# Mutating a nanobody against a Kre9/Knh1-like domain

The target was a yeast cell wall synthesis Kre9/Knh1-like N-terminal domain-containing protein from Fomitopsidaceae.

Target: MPYYSLLCLILTLANALTLDTPSTAWEVGDNTTVNWSSTSEDPSTFALQLYEIYYNQLYTVSDDVATSLGSLTFPVPVVSQGSAWTLRAVNASDTTQAPYAQSGVFGIWAI

Starting nanobody, numbered sequentially like the target: DVQLVESGGGLVQPGGSLRLSCAASESPISPFPMAWYRQGPGEQRELVAVISTSGRTYYADSVKGRFTISRDNAKNMVYLLMSNLRPEDTAVYYCNRYRGGPWGQGTQVTVSS

A model of the two together, with the target as the first chain:
């Protein structure tokens, strides 16, 4: 066998951290719970953010979330209404880095 | 973008009932709060009822207890059950996403003895 084709395993030195996408829209006035899964190789803390995709609006829920908690419950913040919000877990010390995790899109409404 | 067609309006006596339907196409309604609005003669369009994506309902004070909004996401439908109708409920009724547009033709409801 003169040659092996080396399959390039794309080893992202990736966090395994995954933020669950809310299955229902959030309503201002309610509490909501964000859930995530992680491993011991993920960062021990992260900042939890809301990011609105069309207008690039950012809201920080907490700067200092312990990854080991697995969930966080908080009041739905008063932010712009819309259907294109996403959750982000970021390095609070260096916001120029890509997020550790990002959810799919969901809605936030004040009815 | 979503296309919405209202139906089920008509002439009814005071105290009567009607069920309005809103058929959506081109886009699912499930991601959006949906609403009914109405516009009476010479009046501005006003919000009547809202149903959230989770099914929570909200009503204008003038219709609370008499009207029921509902949705069927699988059929892409929104409904308004109107009971104990009064002459002041006379209007063209429109369906839309909550805080959405553009508007369809609506469906005329006329309450008259």
């Amino acid at each position: 066998m003169p040659y092996y084709s080396l399959l390039c395993l794309i080893l992202t030195l990736a966090n395994a951290l995954t933020l669950d996408t809310p299955s229902t829209a959030w309503e201002v006035g309610d509490n909501t719970t964000v859930n995530w899964s992680s491993t011991s190789e993920d960062p021990s803390t992260f900042a939890l953010q809301l990011y609105e995709i069309y207008y690039n609006q950012l809201y920080t829920v907490s700067d200092d979330v312990a990854t080991s908690l697995g969930s966080l419950t908080f009041p739905v913040p008063v932010v712009s209404q819309g259907s294109a919000w996403t959750l982000r877990a970021v390095n609070a010390s260096d916001t120029t880095q890509a997020p550790y995790a990002q959810s799919g899109v969901f809605g936030i409404w004040a009815i | 973008d979503v296309q919405l067609v209202e139906s089920g309006g008509g002439l009814v006596q005071p105290g009567g009932s009607l069920r309005l339907s809103c058929a959506a196409s081109e886009s699912p309604i499930s991601p959006f709060p949906m609403a009914w609005y109405r516009q009476g003669p010479g009046e501005q369009r006003e919000l009547v009822a809202v149903i959230s994506t989770s099914g929570r309902t909200y009503y204008a004070d003038s219709v609370k207890g008499r009207f029921t909004i509902s949705r069927d996401n699988a059929k892409n439908m929104v409904y308004l059950l109107m009971s104990n109708l009064r002459p002041e409920d006379t209007a063209v009724y429109y369906c839309n996403r909550y805080r959405g547009g553009p508007w369809g033709q609506g469906t005329q409801v006329t309450v008259s003895s």

Every structure, gain, loss and tie reported here was estimated by computation rather than measured.

## Step 1: F32Y/Y58R

Binder F32, in CDR1, rested on target S83, while Y58, in CDR2, hydrogen-bonded to target E27 and lay against I111. The mutations made for an essentially unchanged binder in the prediction. Y32 held no lasting contact, and R58 leaned on I111 and hydrogen-bonded to its backbone. Binder S52 and R56 lost their bonds to E27 but reached target I111 and V28, respectively, so gains perhaps offset losses. The starting design remained the incumbent, the best so far and the parent of the next step.

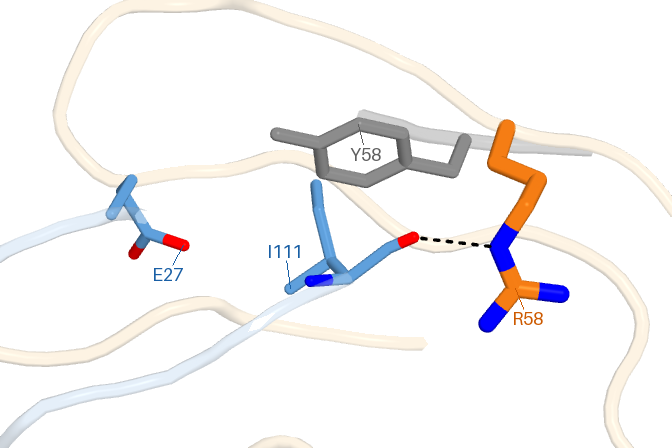
Y58R beside target E27 and I111, with the old side chain gray, the new one orange and target residues blue. Throughout, dashed lines are the polar contacts of just the one model drawn; only those that persist from model to model count as bonds in the text.

## Step 2: P33Q/Y98F/R99F

Binder P33 lay against target W109 and I111; in CDR3, Y98 met I111 and R99 grazed Q81. Predicted binding was impaired, and the variant was dropped. It could not be placed reliably on the target. A polar glutamine may have suited the hydrophobic W109/I111 patch poorly, though any of the mutations could have been responsible.

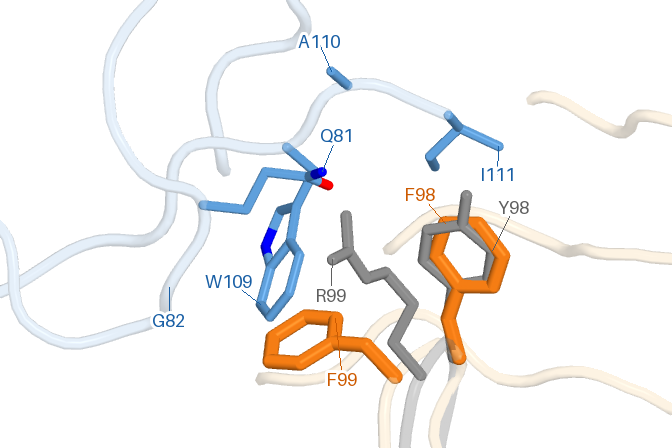
R99F and Y98F overlaid on the incumbent's pose, near target Q81, W109 and I111.

## Step 3: F32W/S54R/Y98T

Binder F32 and Y98 contacted target S83 and I111, respectively, and S54 in CDR2 brushed E27. The computed verdict was detrimental, so the incumbent stood. No dependable arrangement emerged. Threonine may have been too short to replace the tyrosine ring against I111, but its effect was not isolated.

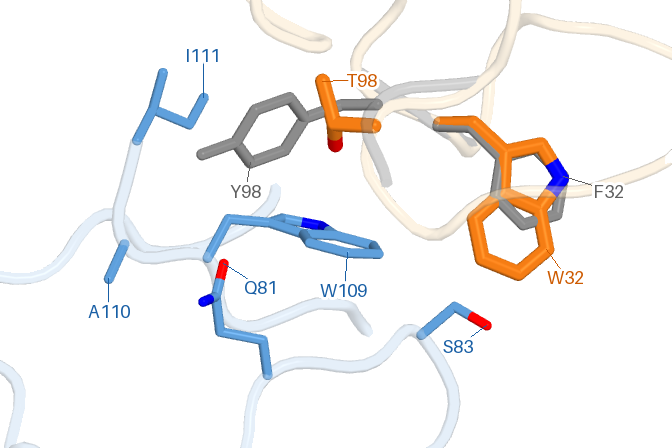
Y98T and F32W on the incumbent's pose, with target S83, W109 and I111.

## Step 4: F32Q/Y98N

The binder's aromatic rings on target S83 and I111 both became amides. Adding these mutations was expected to weaken binding, and neither was kept. The docking was uncertain, plausibly because amides offer less nonpolar surface and are costly to bury without hydrogen-bond partners.

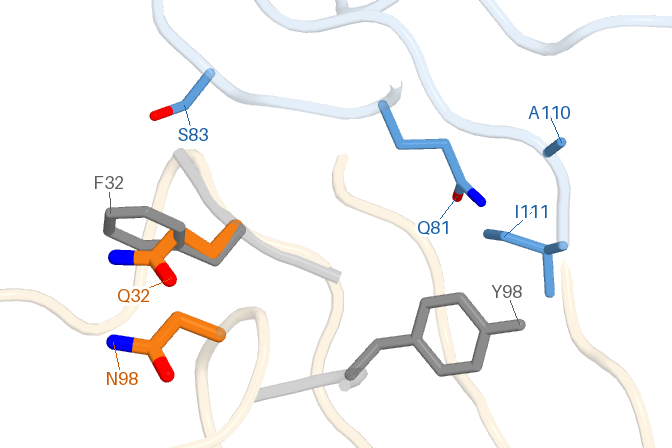
Y98N and F32Q superposed on the incumbent's pose, near target S83 and I111.

## Step 5: F32N/Y58W/R99S

Binder F32 touched target S83, Y58 engaged E27 and I111, and R99 skimmed Q81. Following these mutations, the nanobody was predicted to bind more weakly, and they were discarded. With no trustworthy complex, the cause stayed open, although tryptophan could not have reproduced the tyrosine hydroxyl's bond to E27.

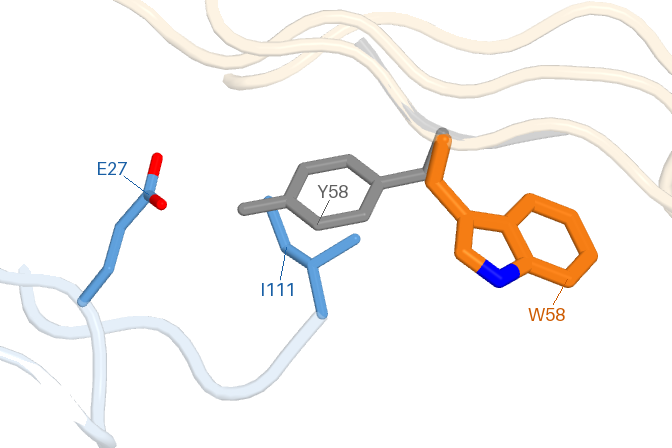
Y58W laid onto the incumbent's pose, beside target E27 and I111.

## Step 6: P33N

Binder P33 sat against target W109 and I111. With asparagine introduced, the forecast for binding was impairment, and proline stayed. This mutation alone left the binding mode uncertain. Proline probably supplied both a compact nonpolar surface and a restraint on the CDR1 backbone.

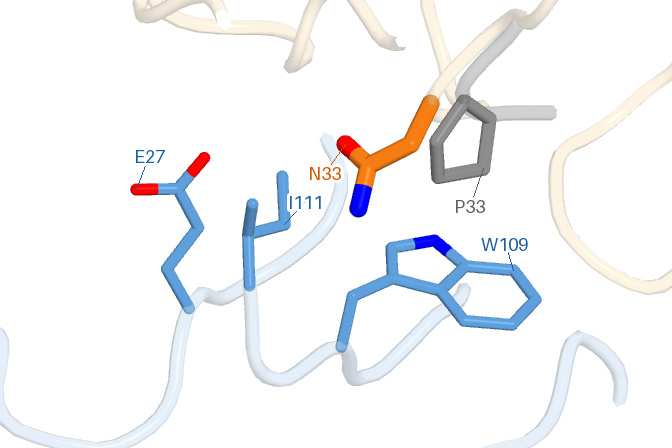
P33N with target E27, W109 and I111.

## Step 7: P31R/V50A/T53A

Binder P31 in CDR1 had no persistent partner, while in CDR2, V50 touched target I111 and T53 touched A25. The mutations made for a better predicted binder, which became the incumbent.

The nanobody shifted on the target, with both alanines keeping their predecessors' partners. The backbone of R31 hydrogen-bonded to target W109, which binder F32 now also touched. Binder S30 gained hydrogen bonds to the target backbone at S23 and A25, whereas S52 and Y58 lost theirs to E27, and Y58 eased off I111. Smaller side chains and a freer CDR1 may have allowed a closer fit, but no single mutation could be credited.

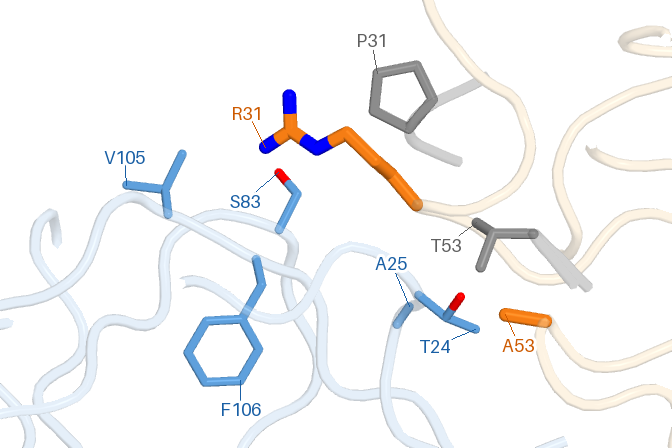
T53A and P31R near target T24, A25 and S83.

## Step 8: S52N/Y98F/R99F

In the new incumbent, binder S52 lay against target E27, Y98 met I111, and R99 hydrogen-bonded to Q81. Modelled binding was severely impaired, and the variant was rejected. Its position was unresolved. Phenylalanine could not have maintained the bond to Q81, and asparagine may have crowded E27.

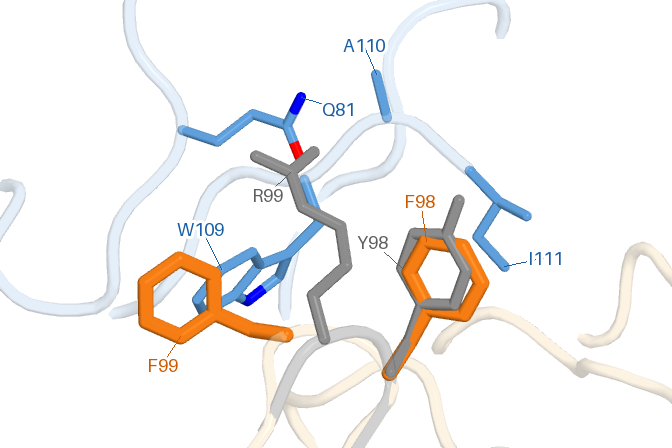
R99F and Y98F mapped onto the incumbent's pose, with target Q81, W109 and I111.

## Step 9: A53T/Y58F

Binder A53 rested on target A25, and Y58 only grazed I111. The variant was computed to be strongly detrimental and was set aside. No convincing complex formed in the model. The restored threonine may have been too bulky for the shifted fit, though loss of the tyrosine hydroxyl could also have mattered.

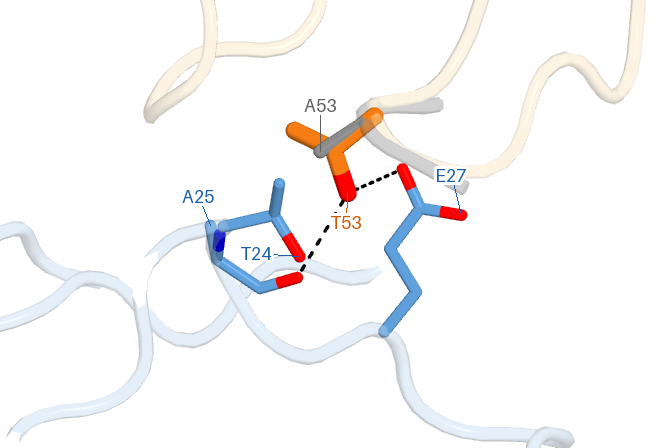
A53T beside target T24, A25 and E27.

## Step 10: R31I/R99T

Binder R31 hydrogen-bonded through its backbone to target W109, and R99 bonded to Q81. Adding these mutations was expected to make binding much weaker, so both arginines stayed. The orientation became unreliable. The short, branched replacements might have altered the loops, and they removed positive charge from a binder facing an acidic site.

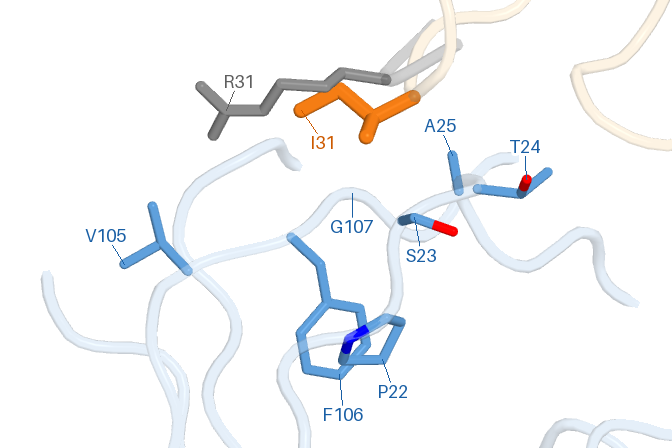
R31I among target S23, T24, A25 and F106.

## Step 11: S30A/Y98L

Binder S30 hydrogen-bonded to the target backbone at S23 and A25, while Y98 leaned on I111. After mutation, the nanobody was predicted to bind far more weakly, leaving the incumbent in place. It lacked a well-defined placement. Alanine removed the hydroxyl that bonded to S23, and leucine may have been a poor substitute for a flat ring.

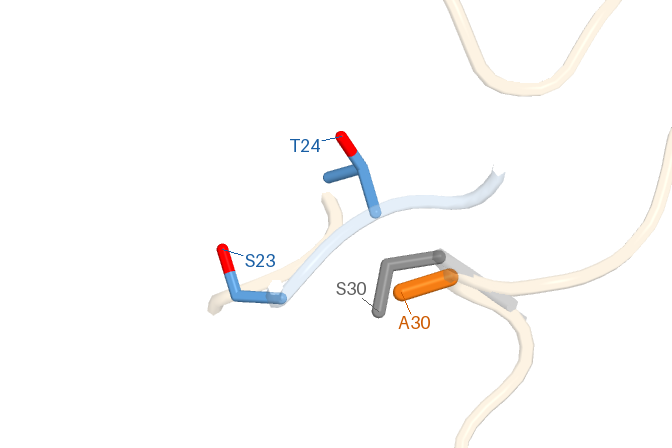
S30A next to target S23 and T24.

## Step 12: Y58K

Binder Y58 made only glancing contact with target I111. With lysine introduced, the computed verdict was a large improvement, and this variant became the incumbent.

K58 settled against I111, as did binder S52, while binder R31 and F32 lost their bond and packing, respectively, with target W109. Lysine's flexible hydrocarbon stem probably fitted I111 better than a rigid ring, and its charge may have suited the acidic surroundings, although no salt bridge appeared. Arginine had merely tied in step 1, but alongside F32Y and before the shift.

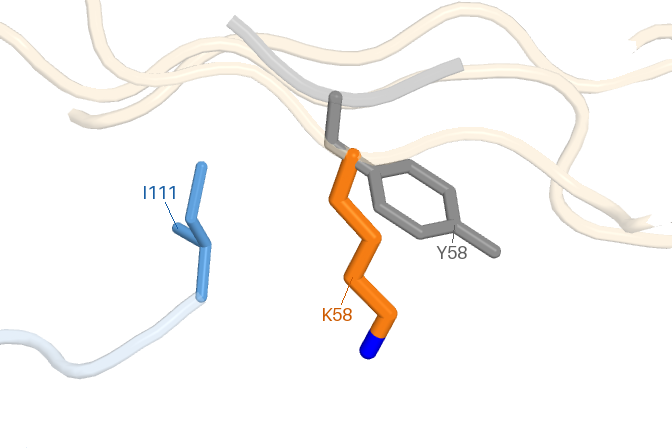
Y58K beside target I111.

## Step 13: R31N/A50R/R56H

Binder R31 brushed target S23, A25 and W109, and A50 touched I111. R56, in CDR2, hydrogen-bonded to the backbone of target G29 and formed a salt bridge with D30. The mutations made for a far worse predicted binder and were abandoned. No credible docking was found. Histidine, shorter and mostly neutral, probably could not sustain the salt bridge, and arginine at 50 may have crowded I111.

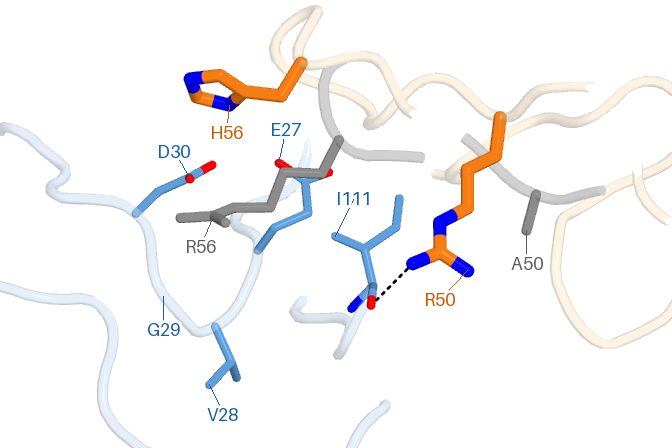
R56H and A50R with target E27, G29, D30 and I111.

## Step 14: I51M/R99D

Binder I51 in CDR2 and R99 lightly touched target I111 and Q81, respectively. Predicted binding was greatly impaired, and the incumbent was retained. M51 still only grazed I111, while D99 lay against target W109. These contacts did not explain so large a loss, though charge reversal or disturbed packing within the nanobody might have contributed.

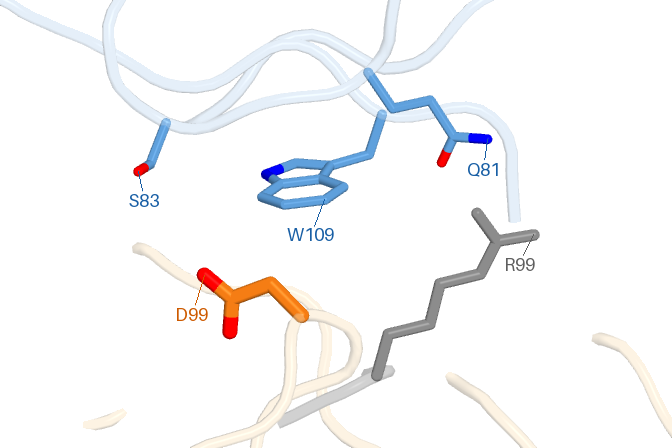
R99D near target Q81, S83 and W109.

## Step 15: R31M/P33I

Binder R31 skimmed target S23, A25 and W109, and P33 pressed on W109 and I111. The modelled verdict was heavily detrimental, so neither mutation was carried forward. The complex was poorly defined. Since isoleucine is also nonpolar, proline's shape may have mattered beyond its hydrophobicity, although R31M confounded the comparison.

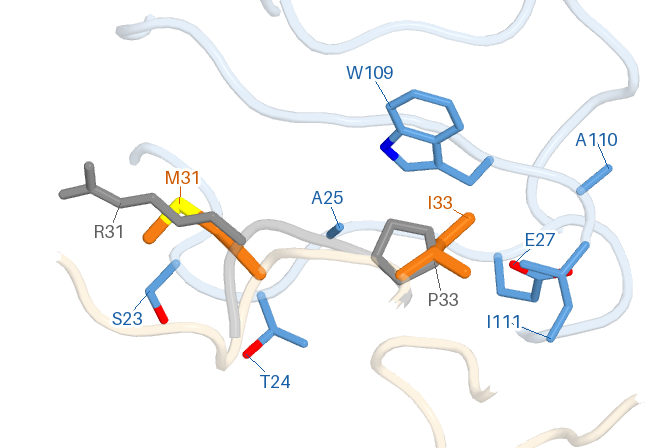
P33I and R31M set on the incumbent's pose, near target A25, W109 and I111.

## Step 16: F32H/S52W/S54L

Binder F32 brushed target A25 and S83, S52 touched both E27 and I111, and S54 hydrogen-bonded to D30. Adding the mutations was expected to weaken binding greatly, and the variant was dropped. It could not be positioned with confidence. Tryptophan probably overfilled the space at 52, and leucine had no hydroxyl to offer D30.

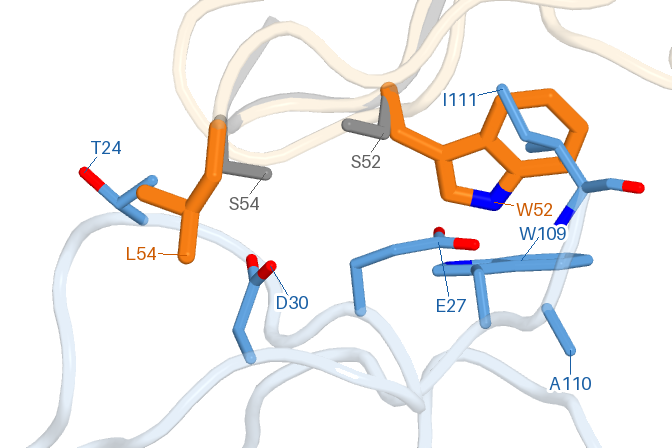
S52W and S54L overlaid on the incumbent's pose, with target E27, D30 and I111.

## Step 17: F32H/S54T

Binder F32 again began in light contact with target A25 and S83, and S54 with its bond to D30. Following these mutations, the nanobody was predicted to bind more strongly, and it became the incumbent. H32 lay against target W109, while T54 preserved the bond to D30. Ring packing and a more constrained hydroxyl could each have helped. The result also suggested that S52W, S54L or both had caused the loss in step 16.

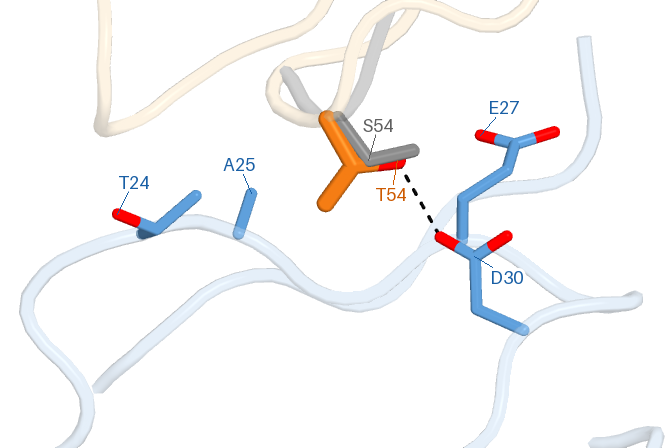
S54T near target A25, E27 and D30.

## What the predictions favored

The best design overall carried P31R/F32H/V50A/T53A/S54T/Y58K. It had a confidently modelled interface and was predicted to bind far better than the start.

Final nanobody: DVQLVESGGGLVQPGGSLRLSCAASESPISRHPMAWYRQGPGEQRELVAAISATGRTKYADSVKGRFTISRDNAKNMVYLLMSNLRPEDTAVYYCNRYRGGPWGQGTQVTVSS

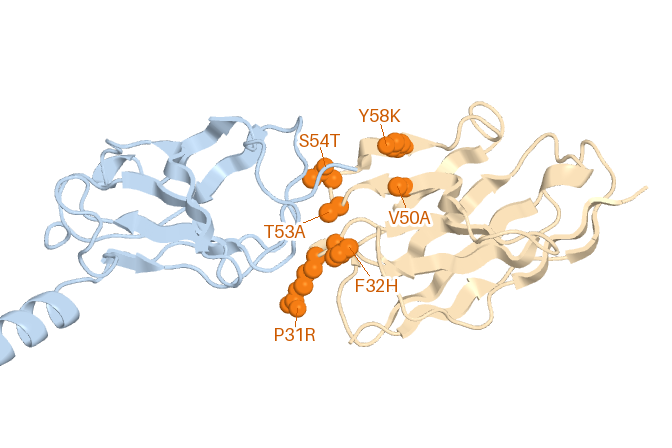
The whole final complex, with the target pale blue, the binder pale orange and side chains differing from the start as orange spheres.

The predictions favored covering target W109 and I111 with rings and compact hydrocarbon surfaces. Binder H32 met W109, P33 and Y98 met both residues, and A50, S52 and K58 met I111. Proline at 33 and lysine at 58 had the clearest support, from single mutations.

Around that patch, the favored binder offered a serine at 30 to bond with the target backbone and a small alanine at 53 against A25. Target D30 was served by a hydroxyl at binder position 54 and the salt bridge from R56, which also lay along target E27 and G29.

The predictions argued against replacing binder P33 and, more tentatively, against adding bulk at 50, 52 or 53 or removing the partners of target D30. Every variant that replaced binder R31, Y98 or R99 was also predicted to bind worse, though always with other mutations present.